# Side-chain requirements of a minibinder against a response regulator receiver protein

The starting design was a 66-residue minibinder modelled with a strand and a helix lying against its target, a response regulator receiver protein from the Rhizobium/Agrobacterium group. All structures and binding effects described here were computed, and none was measured in an experiment.

Target sequence: MEKNNQNLFSGMRVLIVEDEYFLADETRRRLQDLGATVVGPAAKVSRALDLIAREHIDAAIIDVYLGDELAFAVADELEERGISFVFATGYDPSSMPGKYKRFALCVKPIELERVAVALSLCRPD

Starting design: PPPKRRRVIHIVVNPGYRRPGSDEDTRERMVFDYEIEATDAEFREAYADLAVEALALIAEKKRRAQ

Predicted structure:
């Protein structure tokens, strides 16, 4: 399937924070196909924070779960710097510590239609 | 054939922030859960696709707002 906006990320440096090799590689390839320069991937919070401090980063894709640590400190730093990001996980969010639930809505099967509506740019005001 | 498993993909789209002196930016956090039955390879593809598409939406909105 064609991804629209052939160079949507052209000139953008996008950080990937993900500890699973094949997922990080798949994400990197998709971003590169859209013209992005990939920063990282970083598999640990400390490495991600170091990259954010040293590199120019325009946007980020962050997995919540990085093996034995959670990436909320990375999300906090990106928010502080005004960098747009997507915070994503493939794990059941109901297992998250309560203090981190502000970044996640876990729970239940979601109708794909609701997601498509929420992401749509053509929704009238 | 590789087994399919019930997986959940949870995505939070964080709103963009405006630089001083830039156009006003409307911020609204959006949260999604996708439930999918997939092999590990299919799951990785869906996860990456959804995460990248969500980020592309933010980037596109920012470009159009300028």
């Amino acid at each position: 399937m064609e991804k629209n906006n052939q160079n949507l990320f052209s000139g953008m440096r996008v950080l990937i924070v993900e500890d699973e090799y094949f997922l990080a590689d798949e994400t990197r390839r998709r971003l590169q196909d859209l013209g992005a320069t990939v920063v990282g991937p970083a598999a640990k919070v400390s490495r991600a924070l170091d990259l954010i401090a040293r590199e120019h980063i325009d946007a980020a894709i962050i997995d919540v779960y990085l093996g034995d640590e959670l990436a909320f400190a990375v999300a906090d730093e990106l928010e502080e710097r005004g960098i747009s990001f997507v915070f994503a996980t493939g794990y059941d969010p109901s297992s998250m510590p309560g203090k981190y639930k502000r970044f996640a809505l876990c729970v239940k099967p979601i109708e794909l239609e609701r997601v498509a509506v929420a992401l749509s740019l053509c929704r009238p005001d | 054939p590789p087994p399919k498993r019930r997986r959940v993909i949870h995505i939070v789209v964080n709103p963009g922030y405006r630089r001083p002196g830039s156009d006003e930016d409307t911020r609204e956090r959006m949260v999604f859960d996708y439930e999918i039955e997939a092999t590990d390879a299919e799951f990785r593809e869906a996860y990456a696709d959804l995460a990248v598409e969500a980020l592309a939406l933010i980037a596109e909105k920012k470009r159009r707002a300028q």

The binder's first strand paired with a target strand, its His10, Val12 and Asn14 forming backbone hydrogen bonds with target Thr89, Phe87 and Phe85. Its helix ran from target Phe22 and Leu23, past Arg30, to a hydrophobic patch around target Phe9 and Ile61. Each variant was compared with the reference, meaning the best design up to that point. All changes were made in the binder, and target residues are identified as such.

## The helix and its hydrophobic face

The first variant, Glu45→Ser + Tyr47→Ser, shortened two helix residues. Glu45 had grazed target Glu26, while Tyr47 had rested on target Leu23, Ala88 and Thr89 and hydrogen-bonded to the Ala88 backbone. Predicted binding was essentially unchanged, and the starting design remained the reference. Ser47 made no lasting contact, but Ser45 hydrogen-bonded to target Glu26 and Arg44 formed a salt bridge with target Glu20, which may have offset the lost packing.

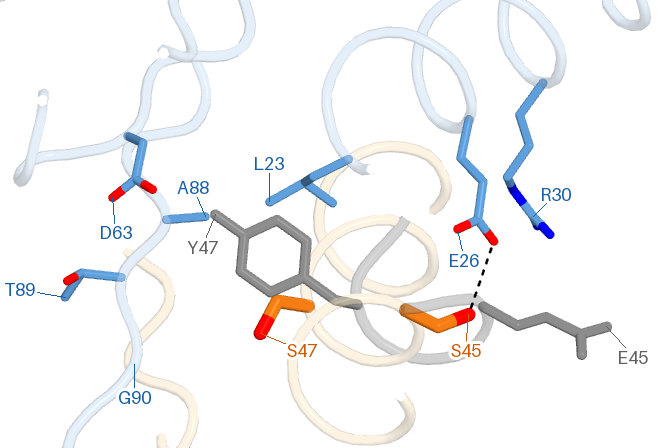
Tyr47→Ser and Glu45→Ser, with old side chains in gray, new ones in orange and target residues, including Leu23, Glu26 and Ala88, in blue. These views use one predicted model apiece and draw its polar contacts as dashes; a bond that most other predictions lack is treated as absent in the text.

In Ile9→Leu + Leu55→Tyr, the isoleucine had only brushed target Thr89, whereas the leucine had sat among target Phe9, Ala59, Ile61, Phe85 and Val86. The result was a predicted loss. The binder could not be placed reliably, so no new contacts could be assigned. A bulky, polar-tipped ring plausibly suited this hydrophobic pocket poorly, although the strand change may have contributed.

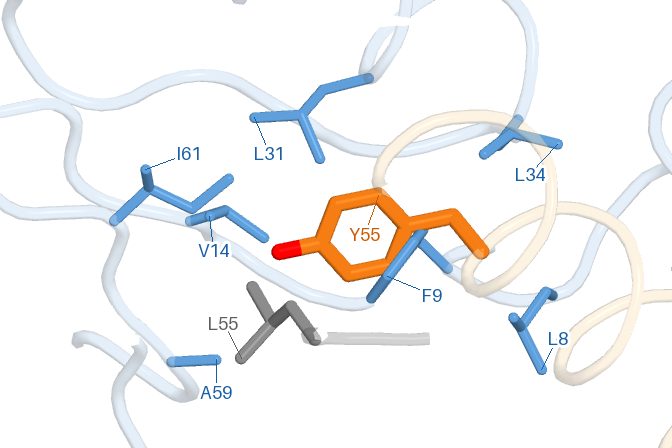
Leu55→Tyr laid onto the earlier design's pose, near target Phe9, Val14, Leu31 and Ile61.

Asp33→Glu + Leu55→Phe put a nonpolar ring into the same pocket and lengthened an aspartate that had no stable target contact. A predicted loss followed, again without a dependable binding arrangement. Taken together, the two aromatic variants suggested that bulk at position 55 mattered more than the hydroxyl, though neither isolated it.

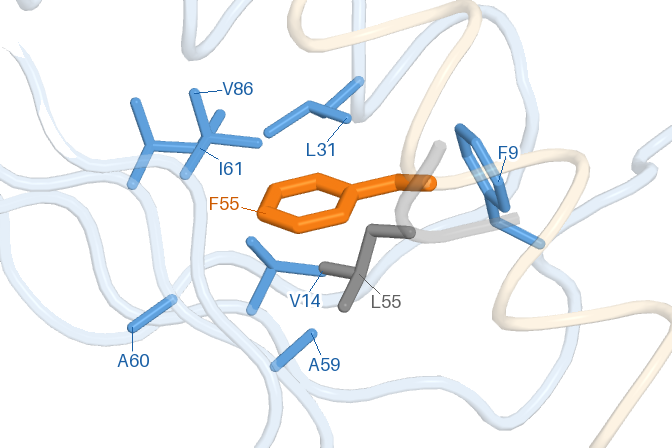
Leu55→Phe among target Phe9, Val14, Ile61 and Val86.

Gly16→Ala + Tyr47→Leu altered a loop glycine in slight contact with target Ser84 and the tyrosine lying on target Leu23, Ala88 and Thr89. This variant gave a predicted gain and became the reference. Leu47 kept all three packing partners without the hydrogen bond, and Ala16 had no steady contact. The binder shifted, bringing Ala48 against target Arg30 and Leu55 against target Val14. A smaller hydrophobic residue may have let the helix settle better, but alanine could also have stiffened the loop.

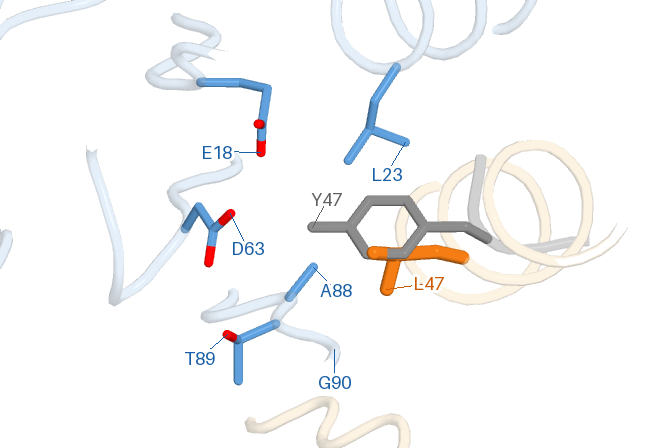
Tyr47→Leu beside target Leu23, Ala88 and Thr89.

Ala54→Gly removed a methyl group that had pressed on target Val86. It produced a predicted gain and was carried forward. Gly54 scarcely reached that valine, and as the binder moved, Val12 packed against target Phe87 while Ala59 left target Met12. Glycine usually destabilizes a helix, so the benefit probably came from making room where the helix passed the target strand.

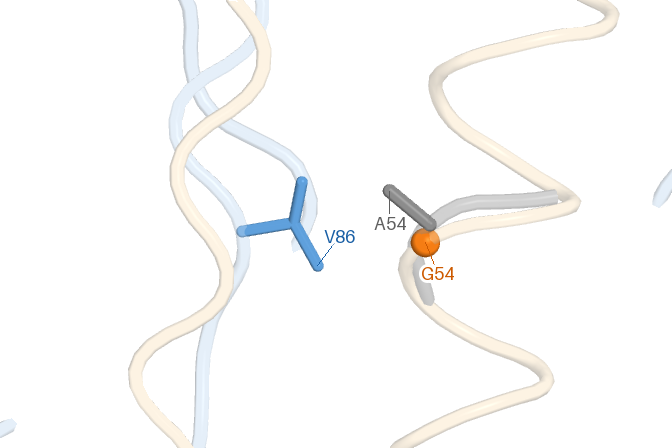
Ala54→Gly opposite target Val86.

Arg19→Asn + Ile58→Phe combined a loop position lacking a regular partner with a helix position that lay on target Ser84 and Phe85. The pair brought a predicted loss. Asn19 remained free, and Phe58 packed against target Ser84 alone. Leu55 gained target Ala59, but Val12 lost its packing on target Phe87, suggesting that the larger ring may have disturbed the fit along the strand.

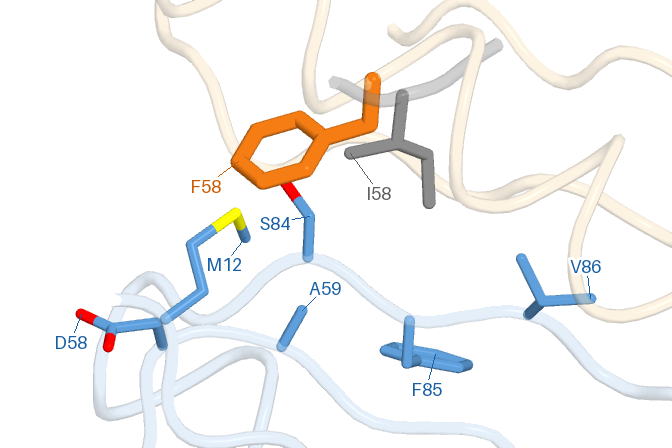
Ile58→Phe near target Ser84, Phe85 and Val86.

Before Asp49→Thr + Leu55→Ile, the aspartate had formed a salt bridge with target Arg30, and the leucine had contacted target Phe9, Val14, Ile61 and Val86. The prediction hardly moved, so neither change was kept. Ile55 retained the same partners, Thr49 hydrogen-bonded to target Arg30, and Glu45 took up a salt bridge with it. The pocket apparently accepted an aliphatic residue of equal size.

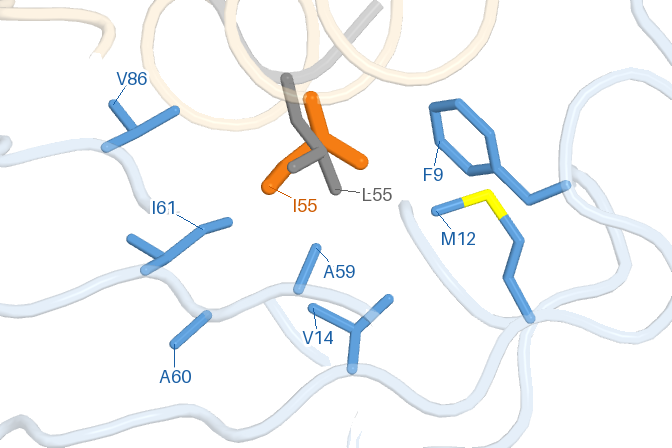
Leu55→Ile among target Phe9, Val14, Ile61 and Val86.

Asp49→Glu alone lengthened the side chain paired with target Arg30. Its predicted effect was neutral. Glu49 still lay against the arginine but formed no salt bridge, while Ala48 lost contact with that residue and Arg6 with target Pro93. This particular charge pair therefore seemed dispensable.

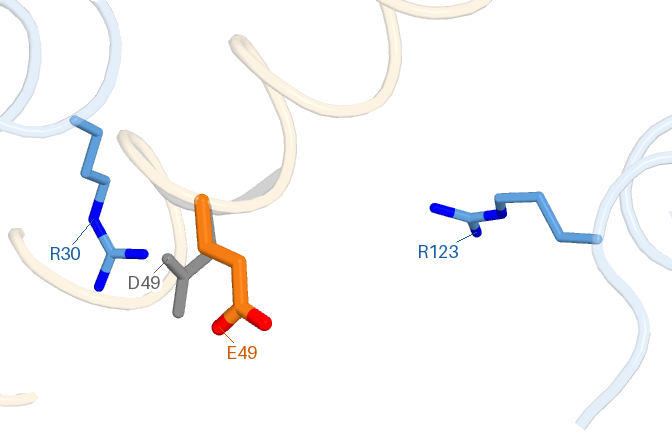
Asp49→Glu with target Arg30 and Arg123.

## The middle of the helix and the second strand

Ile36→Val + Ala48→Lys changed a strand residue with no persistent contact and an alanine tucked against target Glu26, Thr27 and Arg30. The predicted loss was large. Val36 stayed unengaged, and Lys48 formed a salt bridge with target Glu26 but also approached the positive target Arg30. The binder shifted, and Arg44 came away from target Phe22 and Leu23. Crowding and charge repulsion probably outweighed the new ion pair.

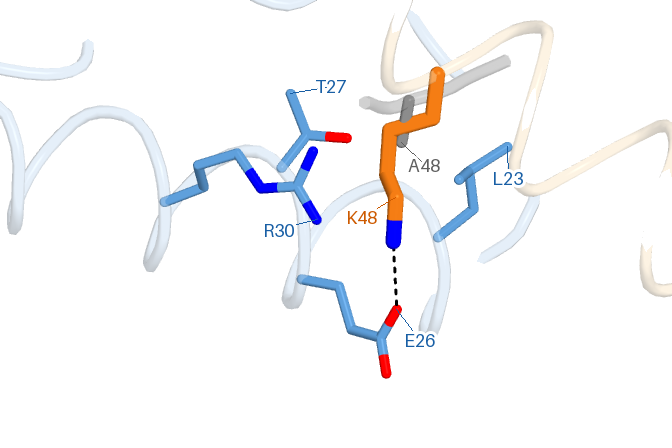
Ala48→Lys facing target Glu26, Thr27 and Arg30.

In Tyr34→His + Leu47→Ile, the tyrosine had lacked a steady partner, while the leucine had spanned target Leu23, Ala88 and Thr89. This combination registered a predicted loss. Ile47 held only target Leu23, and His34 skimmed target Ala116. The repositioned binder made new contacts elsewhere, including a salt bridge from Glu60 to target Arg114. Branching next to the backbone may have kept isoleucine from reaching the target strand as leucine had.

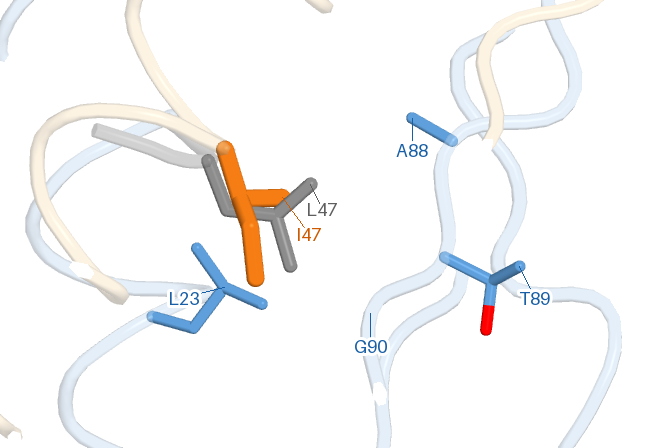
Leu47→Ile beside target Leu23, Ala88 and Thr89.

Ala51→Leu enlarged a residue seated on target Ile61. On its own, it caused a large predicted loss. Leu51 still met that isoleucine, but the binder was displaced, and packing was lost between Leu47 and target Ala88 and between Val12 and target Phe87. The extra bulk seems to have acted as a wedge under the helix.

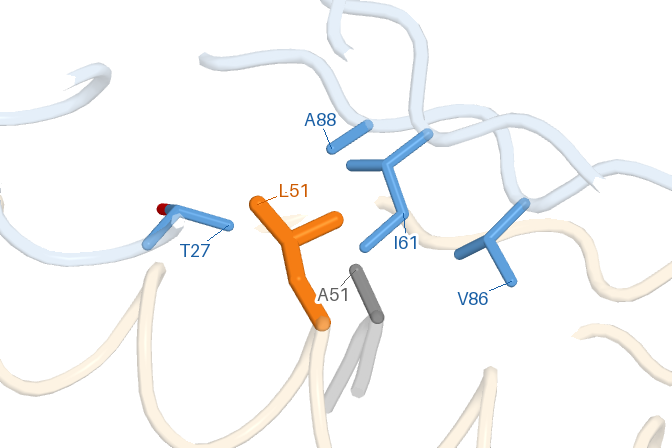
Ala51→Leu among target Thr27, Ile61, Val86 and Ala88.

Arg29→Asp + Asp49→Glu reversed the charge of a loop residue at the fringe of target Pro109 and Glu111 and again extended the partner of target Arg30. Neither a gain nor a loss was predicted. Asp29 settled on target Val107, Glu49 again lacked the salt bridge, and Pro15 reached target Phe85 and Phe87. Ala48 and Val52 both left target Arg30, so the rearrangement may have been an even trade.

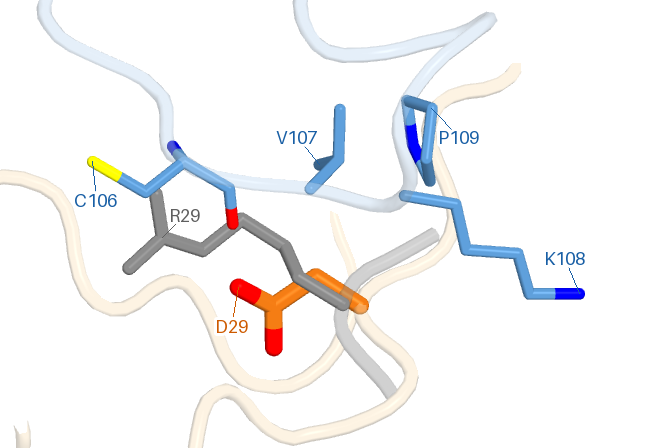
Arg29→Asp near target Val107, Lys108 and Pro109.

Phe32→Asp + Ala48→Met replaced a phenylalanine that by then had no stable contact, along with the alanine facing target Glu26, Thr27 and Arg30. A large predicted loss resulted. Asp32 found no partner, and Met48 kept target Glu26 and Thr27, but Leu47, Val52 and Leu55 lost target Leu23, Leu31 and Val86, respectively. Since methionine is uncharged, size offered an explanation common to both changes at position 48, although neither was tested alone and removing Phe32 may have affected the binder's fold.

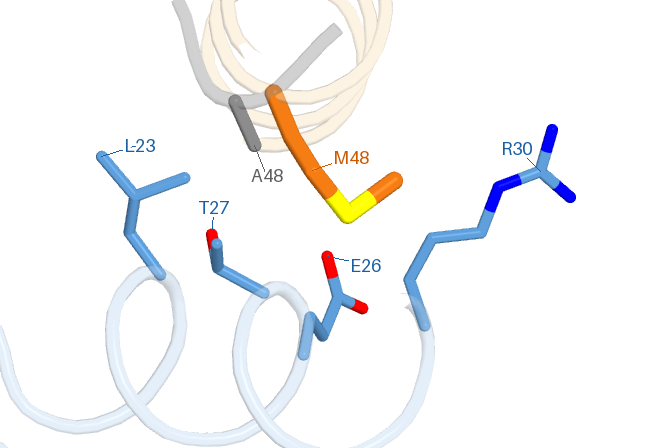
Ala48→Met facing target Leu23, Glu26, Thr27 and Arg30.

## The first strand and the adjoining loop

Val8→Leu + Ile9→His altered neighbors in the pairing strand. Val8 had shared a backbone hydrogen bond with target Tyr91 and packed on it and on target Pro93, while Ile9 had lightly touched target Thr89 and Gly90. The variant showed a large predicted loss, and no trustworthy complex emerged. Both original residues are β-branched and favor strands, so replacing them may have weakened the conformation needed for pairing.

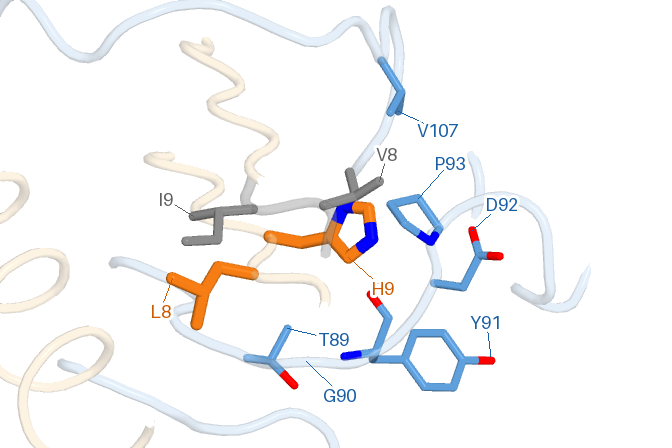
Val8→Leu and Ile9→His along target Thr89, Gly90, Tyr91 and Pro93.

Arg6→Met removed the charge from a residue lying against target Pro93. Predicted binding stayed level. Met6 made only glancing contact with target Asp92 and Pro93, which implied that packing at this position contributed little.

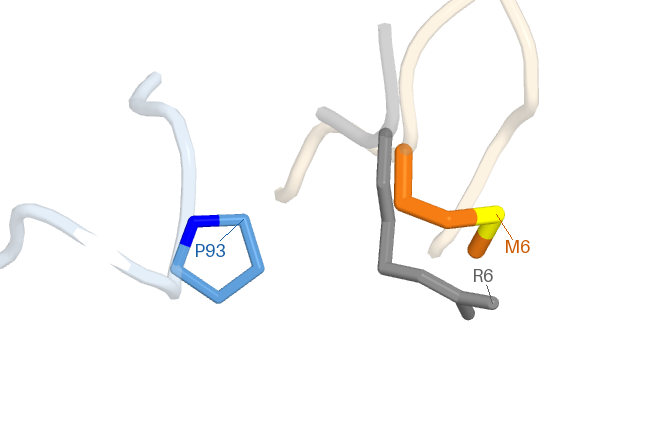
Arg6→Met beside target Pro93.

Asp25→Leu + Arg29→Met made two charged loop residues hydrophobic. Asp25 had no regular partner, and Arg29 had been marginally in contact with target Pro109 and Glu111. The pair yielded a large predicted gain and became the reference. Leu25 merely grazed target Gly82 and Met29 made no stable contact, but the binder shifted, Arg27 hydrogen-bonded to the backbone of target Glu79, and Leu55 left target Val86. The changed residues' own contacts did not explain the gain, which may have reflected a different loop conformation.

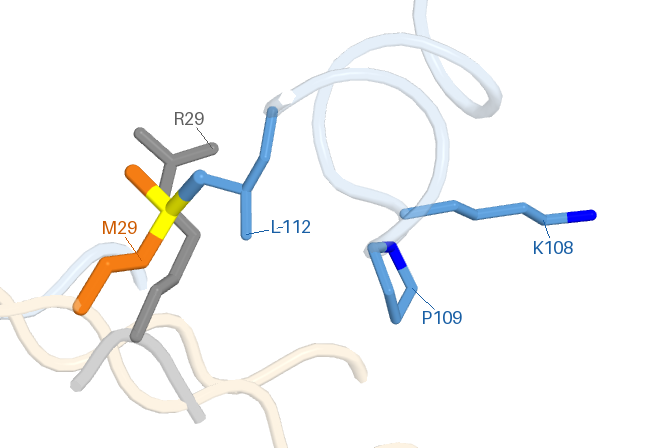
Arg29→Met near target Lys108, Pro109 and Leu112.

Val12→Glu + Asp49→Glu changed the valine that paired with and packed on target Phe87, together with the aspartate bridging to target Arg30. The predicted outcome was comparable to the reference, which was retained. Glu12 preserved both interactions, and Glu49 this time kept the salt bridge while reaching target Val115 and Ala116. Backbone pairing needs no particular side chain in itself, and glutamate's methylene groups may have substituted for valine against the ring.

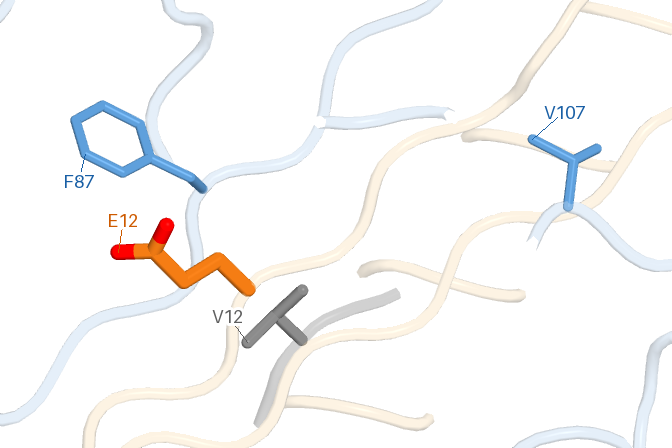
Val12→Glu with target Phe87 and Val107.

Ile11→Phe introduced a ring where isoleucine had rested on target Ala88. This single change led to a large predicted loss. Phe11 contacted target Val86 as well as Ala88, but His10 lost its packing on target Tyr91, and target Leu31 exchanged Val52 for Leu55 as a binder partner. The ring probably crowded the space between strand and helix, disturbing both.

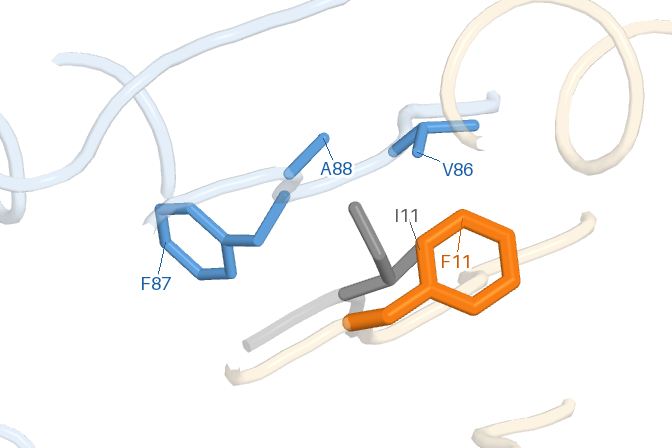
Ile11→Phe against target Val86, Phe87 and Ala88.

Arg27→Ser + Arg44→Lys replaced the loop arginine bonded to target Glu79 and the helix arginine lying across target Phe22 and Leu23. The outcome was a large predicted loss. Ser27 had no lasting contact, and Lys44 traded its packing for a salt bridge with target Glu20. An exposed ion pair was probably poor compensation, although the loss could not be divided between the two positions.

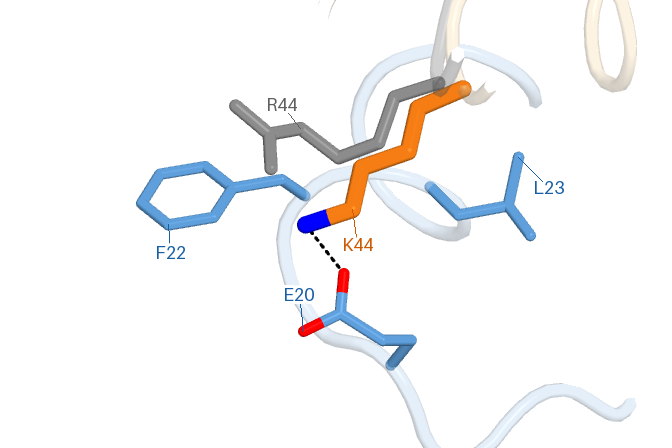
Arg44→Lys near target Glu20, Phe22 and Leu23.

## The interface as a whole

The best design was the Asp25→Leu + Arg29→Met variant, which also carried Gly16→Ala, Tyr47→Leu and Ala54→Gly. It showed a large predicted gain over the starting design, and its interface was modelled with confidence.

Final design: PPPKRRRVIHIVVNPAYRRPGSDELTREMMVFDYEIEATDAEFREALADLAVEGLALIAEKKRRAQ

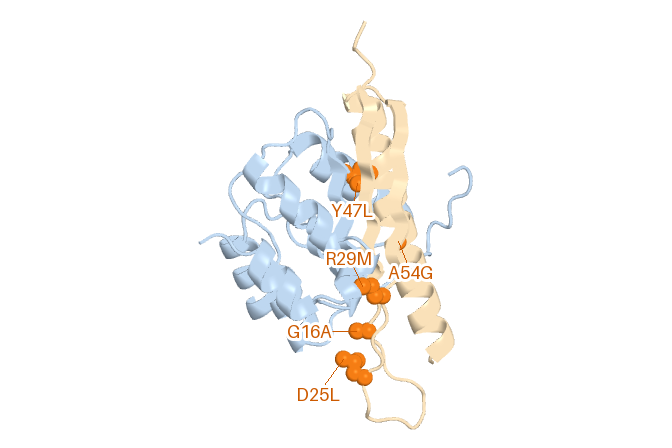
The final complex, with the target in pale blue, the binder in pale orange and side chains that differ from the start as orange spheres.

The predictions favored a binder that paired its backbone at positions 8, 10, 12 and 14 with target Tyr91, Thr89, Phe87 and Phe85. On that strand they supported keeping the β-branched Ile11 and the Val8 and Ile9 pair, while positions 6 and 12 were more permissive. In the loop they preferred Leu25 and Met29 together, with Arg27 reaching target Glu79.

On the helix, the predictions favored small residues where it lay close to the target, namely Ala51, Gly54 and probably Ala48. Around these, the preferred design placed Arg44 across target Phe22 and Leu23, leucine at 47, an aliphatic residue of leucine's size at 55 and isoleucine at 58. The salt bridge at 49 appeared optional. The changes to avoid were added bulk at 11 and 51 and, on the evidence of paired changes, long side chains at 48, rings at 55 or 58, and joint replacement of Arg27 and Arg44.